# Editing a minibinder against a Bacillota helicase

Our target is a DNA and RNA helicase from Bacillota.

Target sequence: MFQNIYPVFEPKRLLKKEMLENLRDFPRSLFGLQYQNYSDGILYGCDITGTETGMILLPGILCYKGVPYFLERPYPVSCKAEGKMAYVKVHFWDKTIGSGGEEYLSQIIVDEQEPDAEQELELARFKLQAGARLRSDYVDFYDYETEFDTVNRIYVPYAAPDHPGIWPQILKSFARELLKYAVTDPWDCAFCLQCLQRKEAMPYEAVRAYLHARLGQSKEYTNMQMYGALKRILGEAGGREEIPGQTRKKEGTLLML

Starting minibinder: GDDDDFELEDPEANDKLFSLLSKLQQSSMALVHAFFNVRSSSDDDGDDSDSARALISALRTFRKQAENVVDFIADYEEDQ

In silico complex, binder last:
Amino acid sequence: MFQNIYPVFEPKRLLKKEMLENLRDFPRSLFGLQYQNYSDGILYGCDITGTETGMILLPGILCYKGVPYFLERPYPVSCKAEGKMAYVKVHFWDKTIGSGGEEYLSQIIVDEQEPDAEQELELARFKLQAGARLRSDYVDFYDYETEFDTVNRIYVPYAAPDHPGIWPQILKSFARELLKYAVTDPWDCAFCLQCLQRKEAMPYEAVRAYLHARLGQSKEYTNMQMYGALKRILGEAGGREEIPGQTRKKEGTLLML
Amino acid sequence: GDDDDFELEDPEANDKLFSLLSKLQQSSMALVHAFFNVRSSSDDDGDDSDSARALISALRTFRKQAENVVDFIADYEEDQ
Repeated sequence: MFQNIYPVFEPKRLLKKEMLENLRDFPRSLFGLQYQNYSDGILYGCDITGTETGMILLPGILCYKGVPYFLERPYPVSCKAEGKMAYVKVHFWDKTIGSGGEEYLSQIIVDEQEPDAEQELELARFKLQAGARLRSDYVDFYDYETEFDTVNRIYVPYAAPDHPGIWPQILKSFARELLKYAVTDPWDCAFCLQCLQRKEAMPYEAVRAYLHARLGQSKEYTNMQMYGALKRILGEAGGREEIPGQTRKKEGTLLML
Repeated sequence: GDDDDFELEDPEANDKLFSLLSKLQQSSMALVHAFFNVRSSSDDDGDDSDSARALISALRTFRKQAENVVDFIADYEEDQ
């Protein structure tokens, strides 16, 4: 039955158990309906800022097995300068049931082990050299994969309909870089505008459709493969202006009419 | 009344309880609004962290109002 039961708490009314249940359950039910079919991953926030001792994870929301997990305050993460790959990840504990209700708990772990596919989500990976500070600012689209002393978030799953998405900032960076060229392809125009306007992660199928249209490839993509395909498209847009030995670090816009 | 009904013996305390529950309900609706705003793509000036911050703030307010109800009941029971 279609319904909306809104409890009214006024003087001279009796408090009924179902009024409290409706009050408790409505936000949870709305979240479930709103993010139905969303994959596990970062839903909103969880940005990272580099610090002298590692990084700070900013407030945000994770989606894991249909349950939202909230980081309400900045969380400092200590990162050791060992010059080899380390992972910042969330480990989700099994639900516990106590006298006060259900508890959905997690832990932030930093170590050299890749995230467990069943119970962990990656938030970042890095290689930090002695005396260096982790960077979390990126000078261009190619800087997202810088190997040392830079937070790498390409592999981070973002919550999106039916399939994990890639970090929206990567797609916005792609769009800003591509739009510096004379863009006449309708797929480029539409995709770039959607990337720049969208608040949530782009649906995987939308990105895959763009890549199919531009590269002629019909396949499944990991986040890193998706990033690589976008690099190829961006490189092709600038290819005719490249001189032997010239790097991809262009500062100007090249118009191709 | 019914087995599921509840009221405090002191009418003034019962009225205060219902006032607190009304505020809790208002904060629940603010939380619902925050869910819709986080999903909306029409906010030209906001980024993802601003939207998430607003939702987390609404959640904190909801929890605080729930704590006010619990504290009121606990204080009332101590005075009995």

Every structure and outcome here is a computational prediction, and none comes from an experiment.

## Mutant 1: p.Leu24Tyr and p.Phe62Gln

We begin with p.Leu24Tyr and p.Phe62Gln, and this mutant is predicted to bind far better than the starting design. In the binder's first helix, Tyr24 rests against target Leu23, as the leucine did. In the second helix, Phe62 only grazed Leu23, and Gln62 has no lasting partner. Elsewhere, binder Phe35 gains target Tyr35 and Phe70, while some other contacts fade. The helices may settle differently, but we cannot credit either edit alone. This becomes the running best.

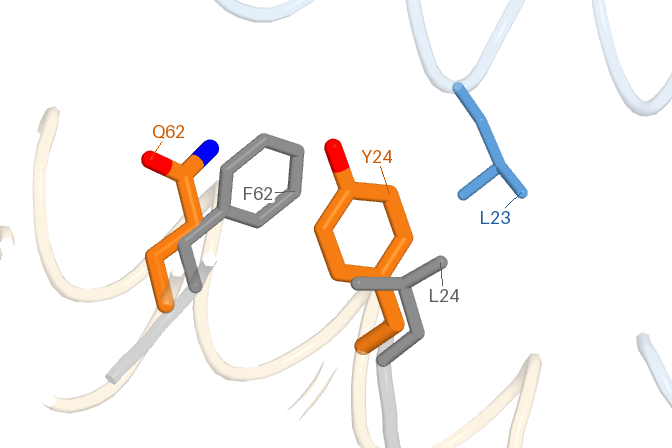
Edits p.Leu24Tyr and p.Phe62Gln near target Leu23, with old side chains gray, new ones orange and target residues blue. The close-ups each come from a single predicted structure, whose polar contacts are dashed; a bond that most other predictions lack is treated as absent in the text.

## Mutant 2: p.Phe18Leu and p.Phe35Leu

With p.Phe18Leu and p.Phe35Leu, both in the first helix, computed binding goes down sharply. Leu18 keeps target Phe9, Arg13 and Leu15, but trades Glu10 and Leu14 for Pro11. Leu35 keeps target Phe31 and Tyr35 and loses Leu43 and Phe70. Leucine is still hydrophobic, so the trouble may be its smaller surface at either site. We keep neither edit.

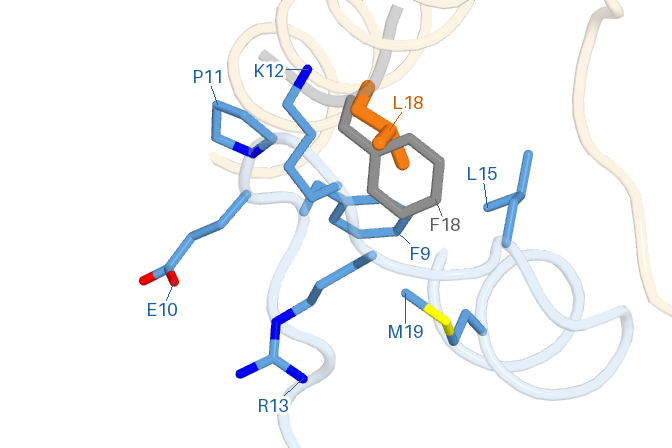
Edit p.Phe18Leu among target Phe9, Glu10, Pro11, Arg13 and Leu15.

## Mutant 3: p.Glu7Arg and p.Phe35Tyr

The pair p.Glu7Arg and p.Phe35Tyr is predicted to be strongly deleterious. In the running best, Glu7 lies in the binder's opening loop against target Leu14, and binder Phe35 sits in a largely aromatic patch. The mutant cannot be placed reliably, so we have no new contacts to read. Reversing a charge or burying a hydroxyl could each be costly, but that is conjecture. Both edits are dropped.

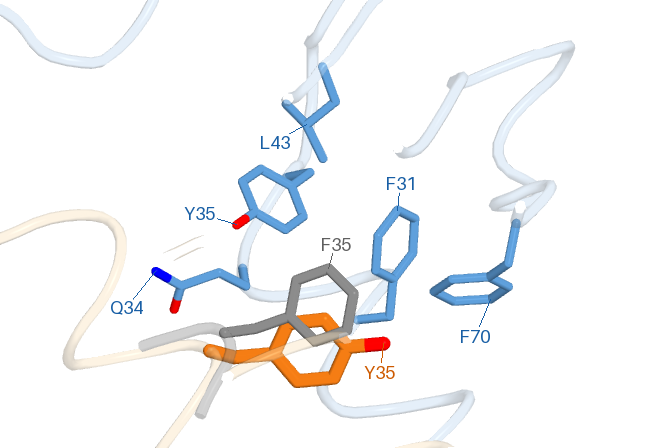
Edit p.Phe35Tyr with target Phe31, Gln34, Tyr35, Leu43 and Phe70.

## Mutant 4: p.Phe6Arg, p.Leu21Trp and p.Ser51Tyr

Combining p.Phe6Arg, p.Leu21Trp and p.Ser51Tyr gives a mutant that badly underperforms in silico. Beforehand, binder Phe6 lies against target Leu15 and shares a backbone hydrogen bond with it. Binder Leu21 meets target Phe9 and Leu15, and binder Ser51 meets target Tyr44. Again, no trustworthy arrangement emerges. Charge at a hydrophobic contact or extra bulk at the other sites might be responsible. The running best stands.

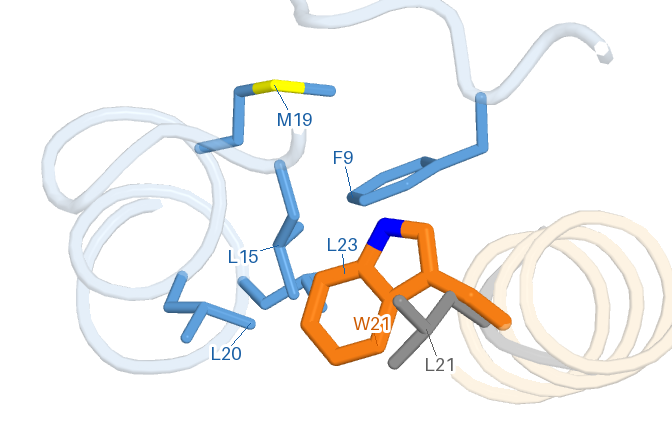
Edit p.Leu21Trp, laid onto the earlier design's pose, near target Phe9, Leu15 and Leu20.

## Mutant 5: p.Ala52Glu

On its own, p.Ala52Glu is computed to be highly unfavorable. Ala52, in the second helix, sits against target Tyr44, whereas glutamate only brushes Tyr44 and Lys199. Its neighbours suffer too: binder Ser51 loses target Tyr44, and binder Asp48 loses its hydrogen bond to target Gly45. This spot seems to suit a methyl group better than a long, charged side chain, and alanine stays.

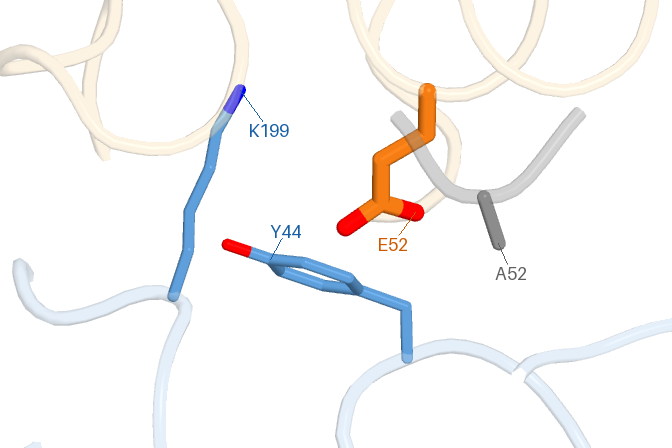
Edit p.Ala52Glu beside target Tyr44 and Lys199, with the old binder laid onto the new pose.

## Mutant 6: p.Asp48Ser

Next comes p.Asp48Ser, and computed binding goes up. Asp48, early in the second helix, touched target Tyr44 and hydrogen bonded to the backbone of Gly45, but it also lay close to the target's negative Asp47. Serine gives up Tyr44 and keeps the hydrogen bond, while binder Ser49 gains one to target Asp47. Relief of charge repulsion is a likely explanation. We carry this forward as the running best.

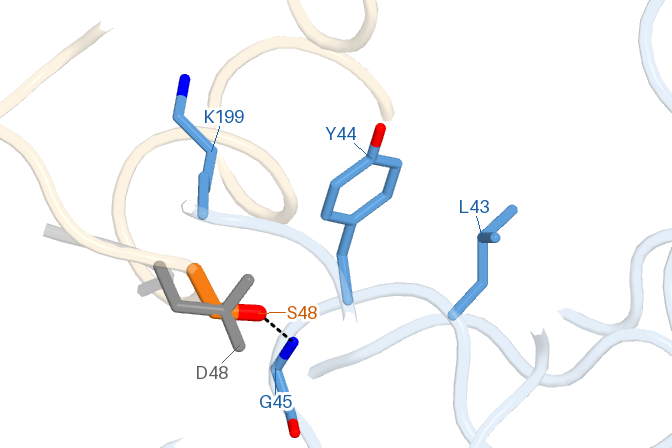
Edit p.Asp48Ser near target Leu43, Tyr44, Gly45 and Lys199.

## Mutant 7: p.Asn14Gln, p.Leu21Ala and p.Phe36Trp

The mutant with p.Asn14Gln, p.Leu21Ala and p.Phe36Trp is predicted to bind worse. All three lie in the first helix. Position 14 loses a faint contact with target Arg13, and Ala21 still reaches target Phe9 and Leu15. Trp36 merely skims target Gln34, where Phe36 had both packing and a hydrogen bond from its backbone. Less hydrophobic surface at 21 or a poorer fit at 36 could account for this. None is kept.

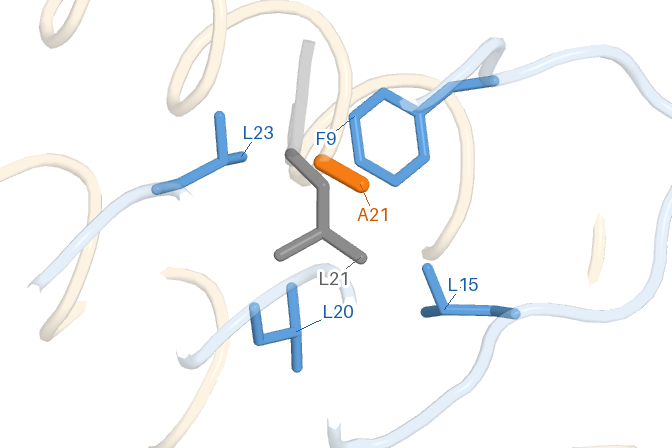
Edit p.Leu21Ala facing target Phe9, Leu15, Leu20 and Leu23.

## Mutant 8: p.Ser22Lys and p.Phe35Met

Together, p.Ser22Lys and p.Phe35Met are predicted to be deleterious. Ser22 hardly reached target Phe9, and Lys22 forms a salt bridge with target Glu10. Met35 holds target Phe31 and bonds through its backbone to Gln34, but lets go of the target's Tyr35 and Phe70. The lost aromatic packing may outweigh the new polar contacts. Our running best is unchanged.

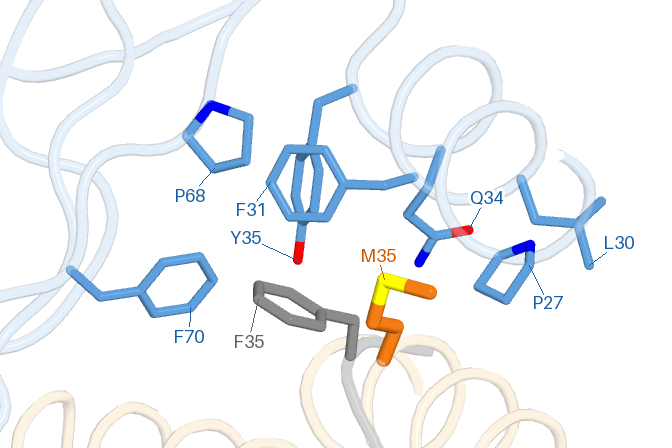
Edit p.Phe35Met amid target Phe31, Gln34, Tyr35 and Phe70.

## Mutant 9: p.Asp5Glu, p.Phe18Met and p.Asp44Ala

With p.Asp5Glu, p.Phe18Met and p.Asp44Ala, the mutant outperforms the running best in silico and replaces it. Glu5 stays on target Leu14. Met18 gives up Leu14 but retains target Phe9, Glu10, Arg13 and Leu15. Binder position 44, in the loop between the helices, has no stable contact before or after, yet neighbouring Asp43 gains a salt bridge to target Lys172. Binder Leu21 also picks up target Leu20. Flexible methionine or a less acidic loop may help, though we cannot separate the edits.

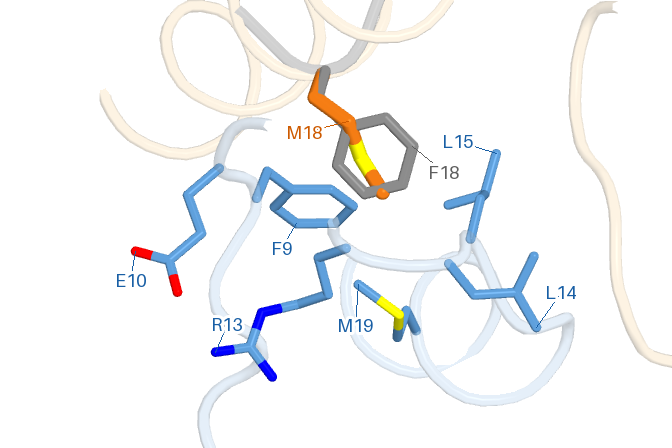
Edit p.Phe18Met with target Phe9, Glu10, Arg13, Leu14 and Leu15.

## Mutant 10: p.Ser28Gln and p.Ser51Leu

Computed binding goes down steeply with p.Ser28Gln and p.Ser51Leu. In the first helix, Gln28 keeps target Pro27 and adds a hydrogen bond to the backbone of Leu23. Leu51 touches target Lys199 but loses serine's hydrogen bond to it, along with the contact to target Tyr44. Binder Asp43 also releases target Lys172 and Gln197. Disruption of this polar network is a plausible cause, and both serines stay.

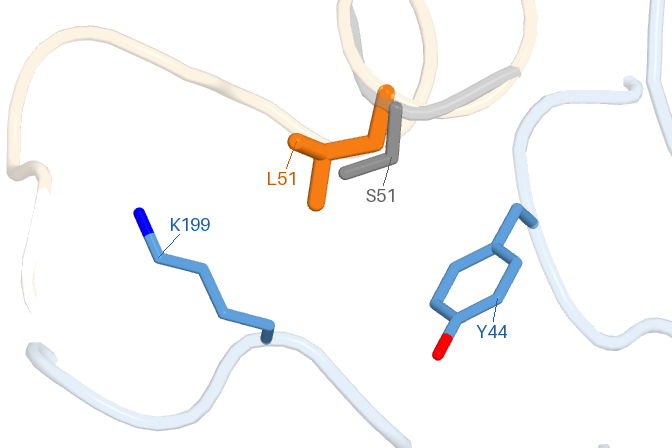
Edit p.Ser51Leu beside target Tyr44 and Lys199.

## Mutant 11: p.Phe36Leu

The single edit p.Phe36Leu is predicted to be neutral. In the running best, Phe36 makes only glancing contact with target Gln34, and leucine sits more firmly against it. The ring apparently adds little that leucine cannot supply. With no clear gain, the edit is not carried forward.

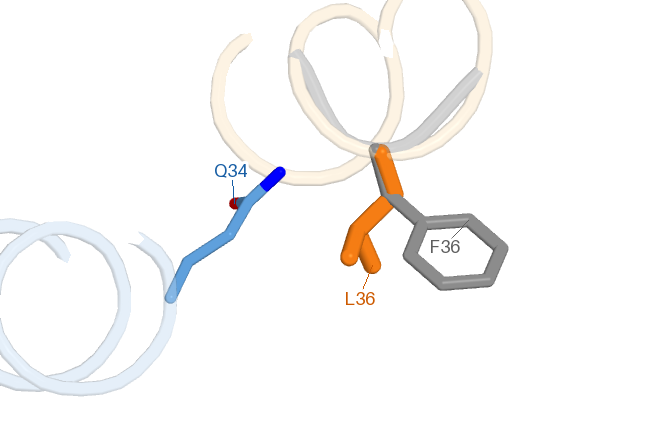
Edit p.Phe36Leu next to target Gln34.

## Mutant 12: p.Glu5Trp and p.Phe35Asn

Now take p.Glu5Trp and p.Phe35Asn, which together are computed to be unfavorable. Trp5 keeps target Leu14 and adds Lys16. Asn35 still meets target Phe31 and Tyr35, and hydrogen bonds to the target's Gln34 and Tyr35, but it no longer reaches Phe70. A small amide probably replaces a ring poorly here, although the tryptophan could share the blame. We set both aside.

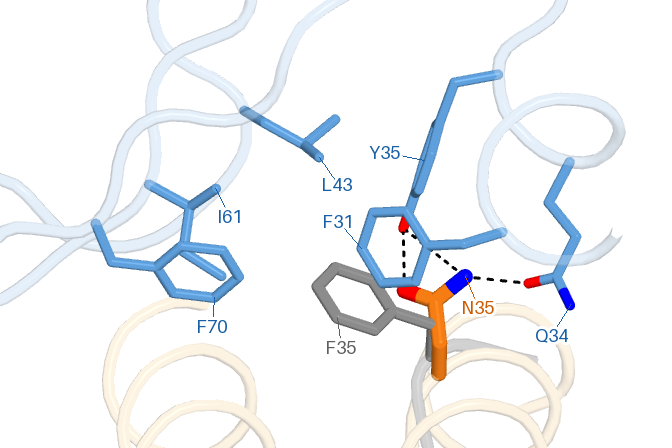
Edit p.Phe35Asn among target Phe31, Gln34, Tyr35 and Phe70.

## Mutant 13: p.Phe35Met

Here p.Phe35Met appears alone, and the mutant is predicted to bind worse. As before, methionine keeps target Phe31, gains a bond from its backbone to target Gln34, and loses the target's Tyr35 and Phe70. This time we can assign the cost to binder position 35, where phenylalanine seems to bridge the target's rings in a way methionine does not. Phe35 stays.

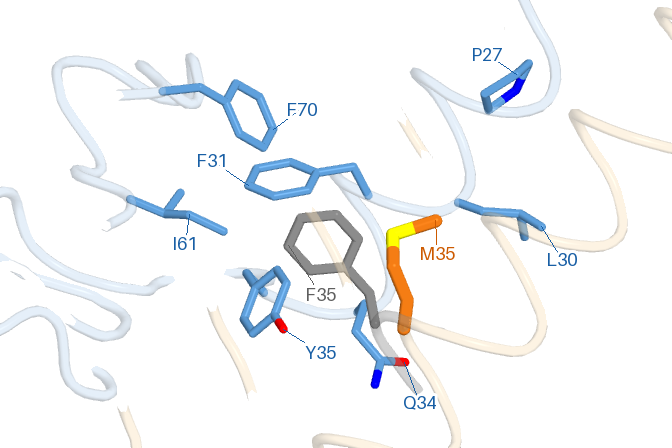
Edit p.Phe35Met with target Leu30, Phe31, Gln34, Tyr35 and Phe70.

## Mutant 14: p.Arg60Gln

Computed binding is about level after p.Arg60Gln. Arg60, in the second helix, forms a salt bridge with target Glu72 and bonds to its backbone, but sits near the target's positive Arg73. Glutamine hydrogen bonds to Glu72 without carrying a charge. Lost attraction and relieved repulsion may roughly cancel, and we retain arginine.

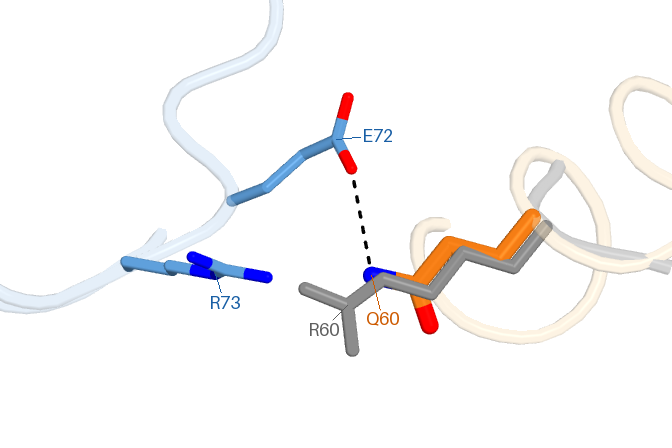
Edit p.Arg60Gln opposite target Glu72 and Arg73.

## Mutant 15: p.Ser28Gln, p.Val32Thr and p.Phe36Leu

The combination of p.Ser28Gln, p.Val32Thr and p.Phe36Leu underperforms in silico. Gln28 adds contacts with target Leu23, Thr32 keeps target Leu30 but loses Pro27, and Leu36 settles against target Gln34. Since p.Phe36Leu alone is neutral, suspicion falls on the other two. Both mutants carrying Gln28 lose the links from binder Asp43 to target Lys172 and Gln197, so the larger residue may shift the binder. Threonine may also be too polar for its site. We keep none of these.

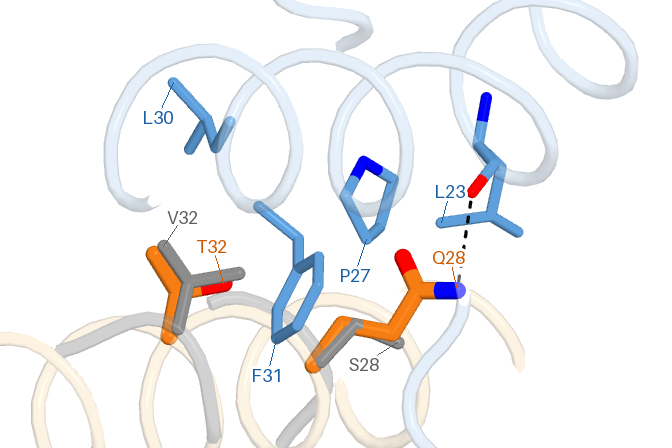
Edits p.Val32Thr and p.Ser28Gln along target Leu23, Pro27, Leu30 and Phe31.

## Mutant 16: p.Val38Ala

With p.Val38Ala, predicted binding is essentially unchanged. Near the end of the first helix, alanine touches target Tyr44 just as valine does, which suggests that the extra methyl groups contribute little. The running best keeps valine.

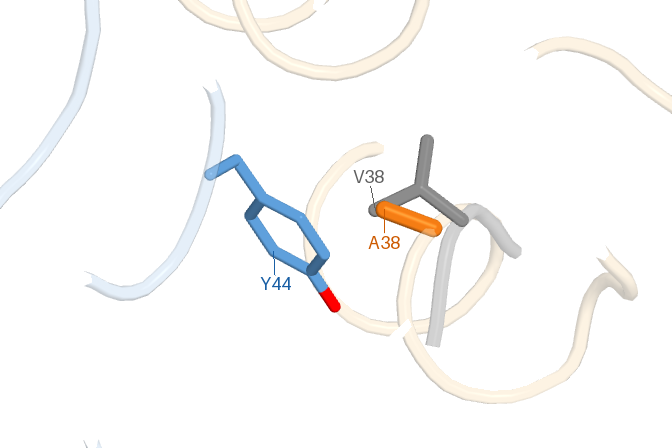
Edit p.Val38Ala against target Tyr44.

## What this target wants from a binder

The overall best is mutant 9, which is predicted to bind far better than the start, with a confidently modelled interface. It carries p.Asp5Glu, p.Phe18Met, p.Leu24Tyr, p.Asp44Ala, p.Asp48Ser and p.Phe62Gln.

Final sequence: GDDDEFELEDPEANDKLMSLLSKYQQSSMALVHAFFNVRSSSDADGDSSDSARALISALRTQRKQAENVVDFIADYEEDQ

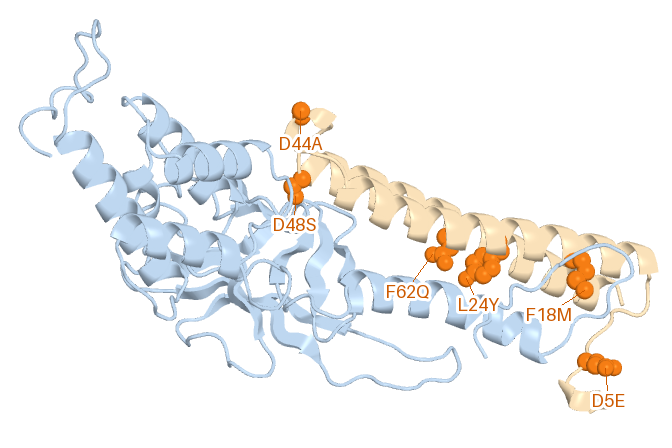
The final complex, with the target pale blue, the binder pale orange and side chains that differ from the start as orange spheres.

The predictions favor a largely hydrophobic face on the binder's first helix. Met18 and Leu21 cover target Phe9 and Leu15, Tyr24 meets target Leu23, and Val32 meets target Pro27 and Leu30. Support for Met18 and Tyr24 comes only from combined edits. At binder position 35, the preference is for phenylalanine, spanning target Phe31, Tyr35 and Phe70. Every mutant replacing it fares worse, although only methionine is tested alone.

On the second helix, the predictions favor small side chains: uncharged Ser48 near target Asp47, Ala52 against target Tyr44 and, less certainly, Ser51 bonding to target Lys199. Further along, binder Leu55 and Leu59 cover target Ile61 and Phe70. The binder's loops add backbone pairing from Asp4 and Phe6 to target Lys17 and Leu15, and a salt bridge from Asp43 to target Lys172.

Binder positions 36, 38 and 60 tolerate leucine, alanine and glutamine, respectively. What the predictions advise against is negative charge at 48 or 52, giving up Phe35 and, more tentatively, added bulk at 28 or 51 or a large change in size at 21.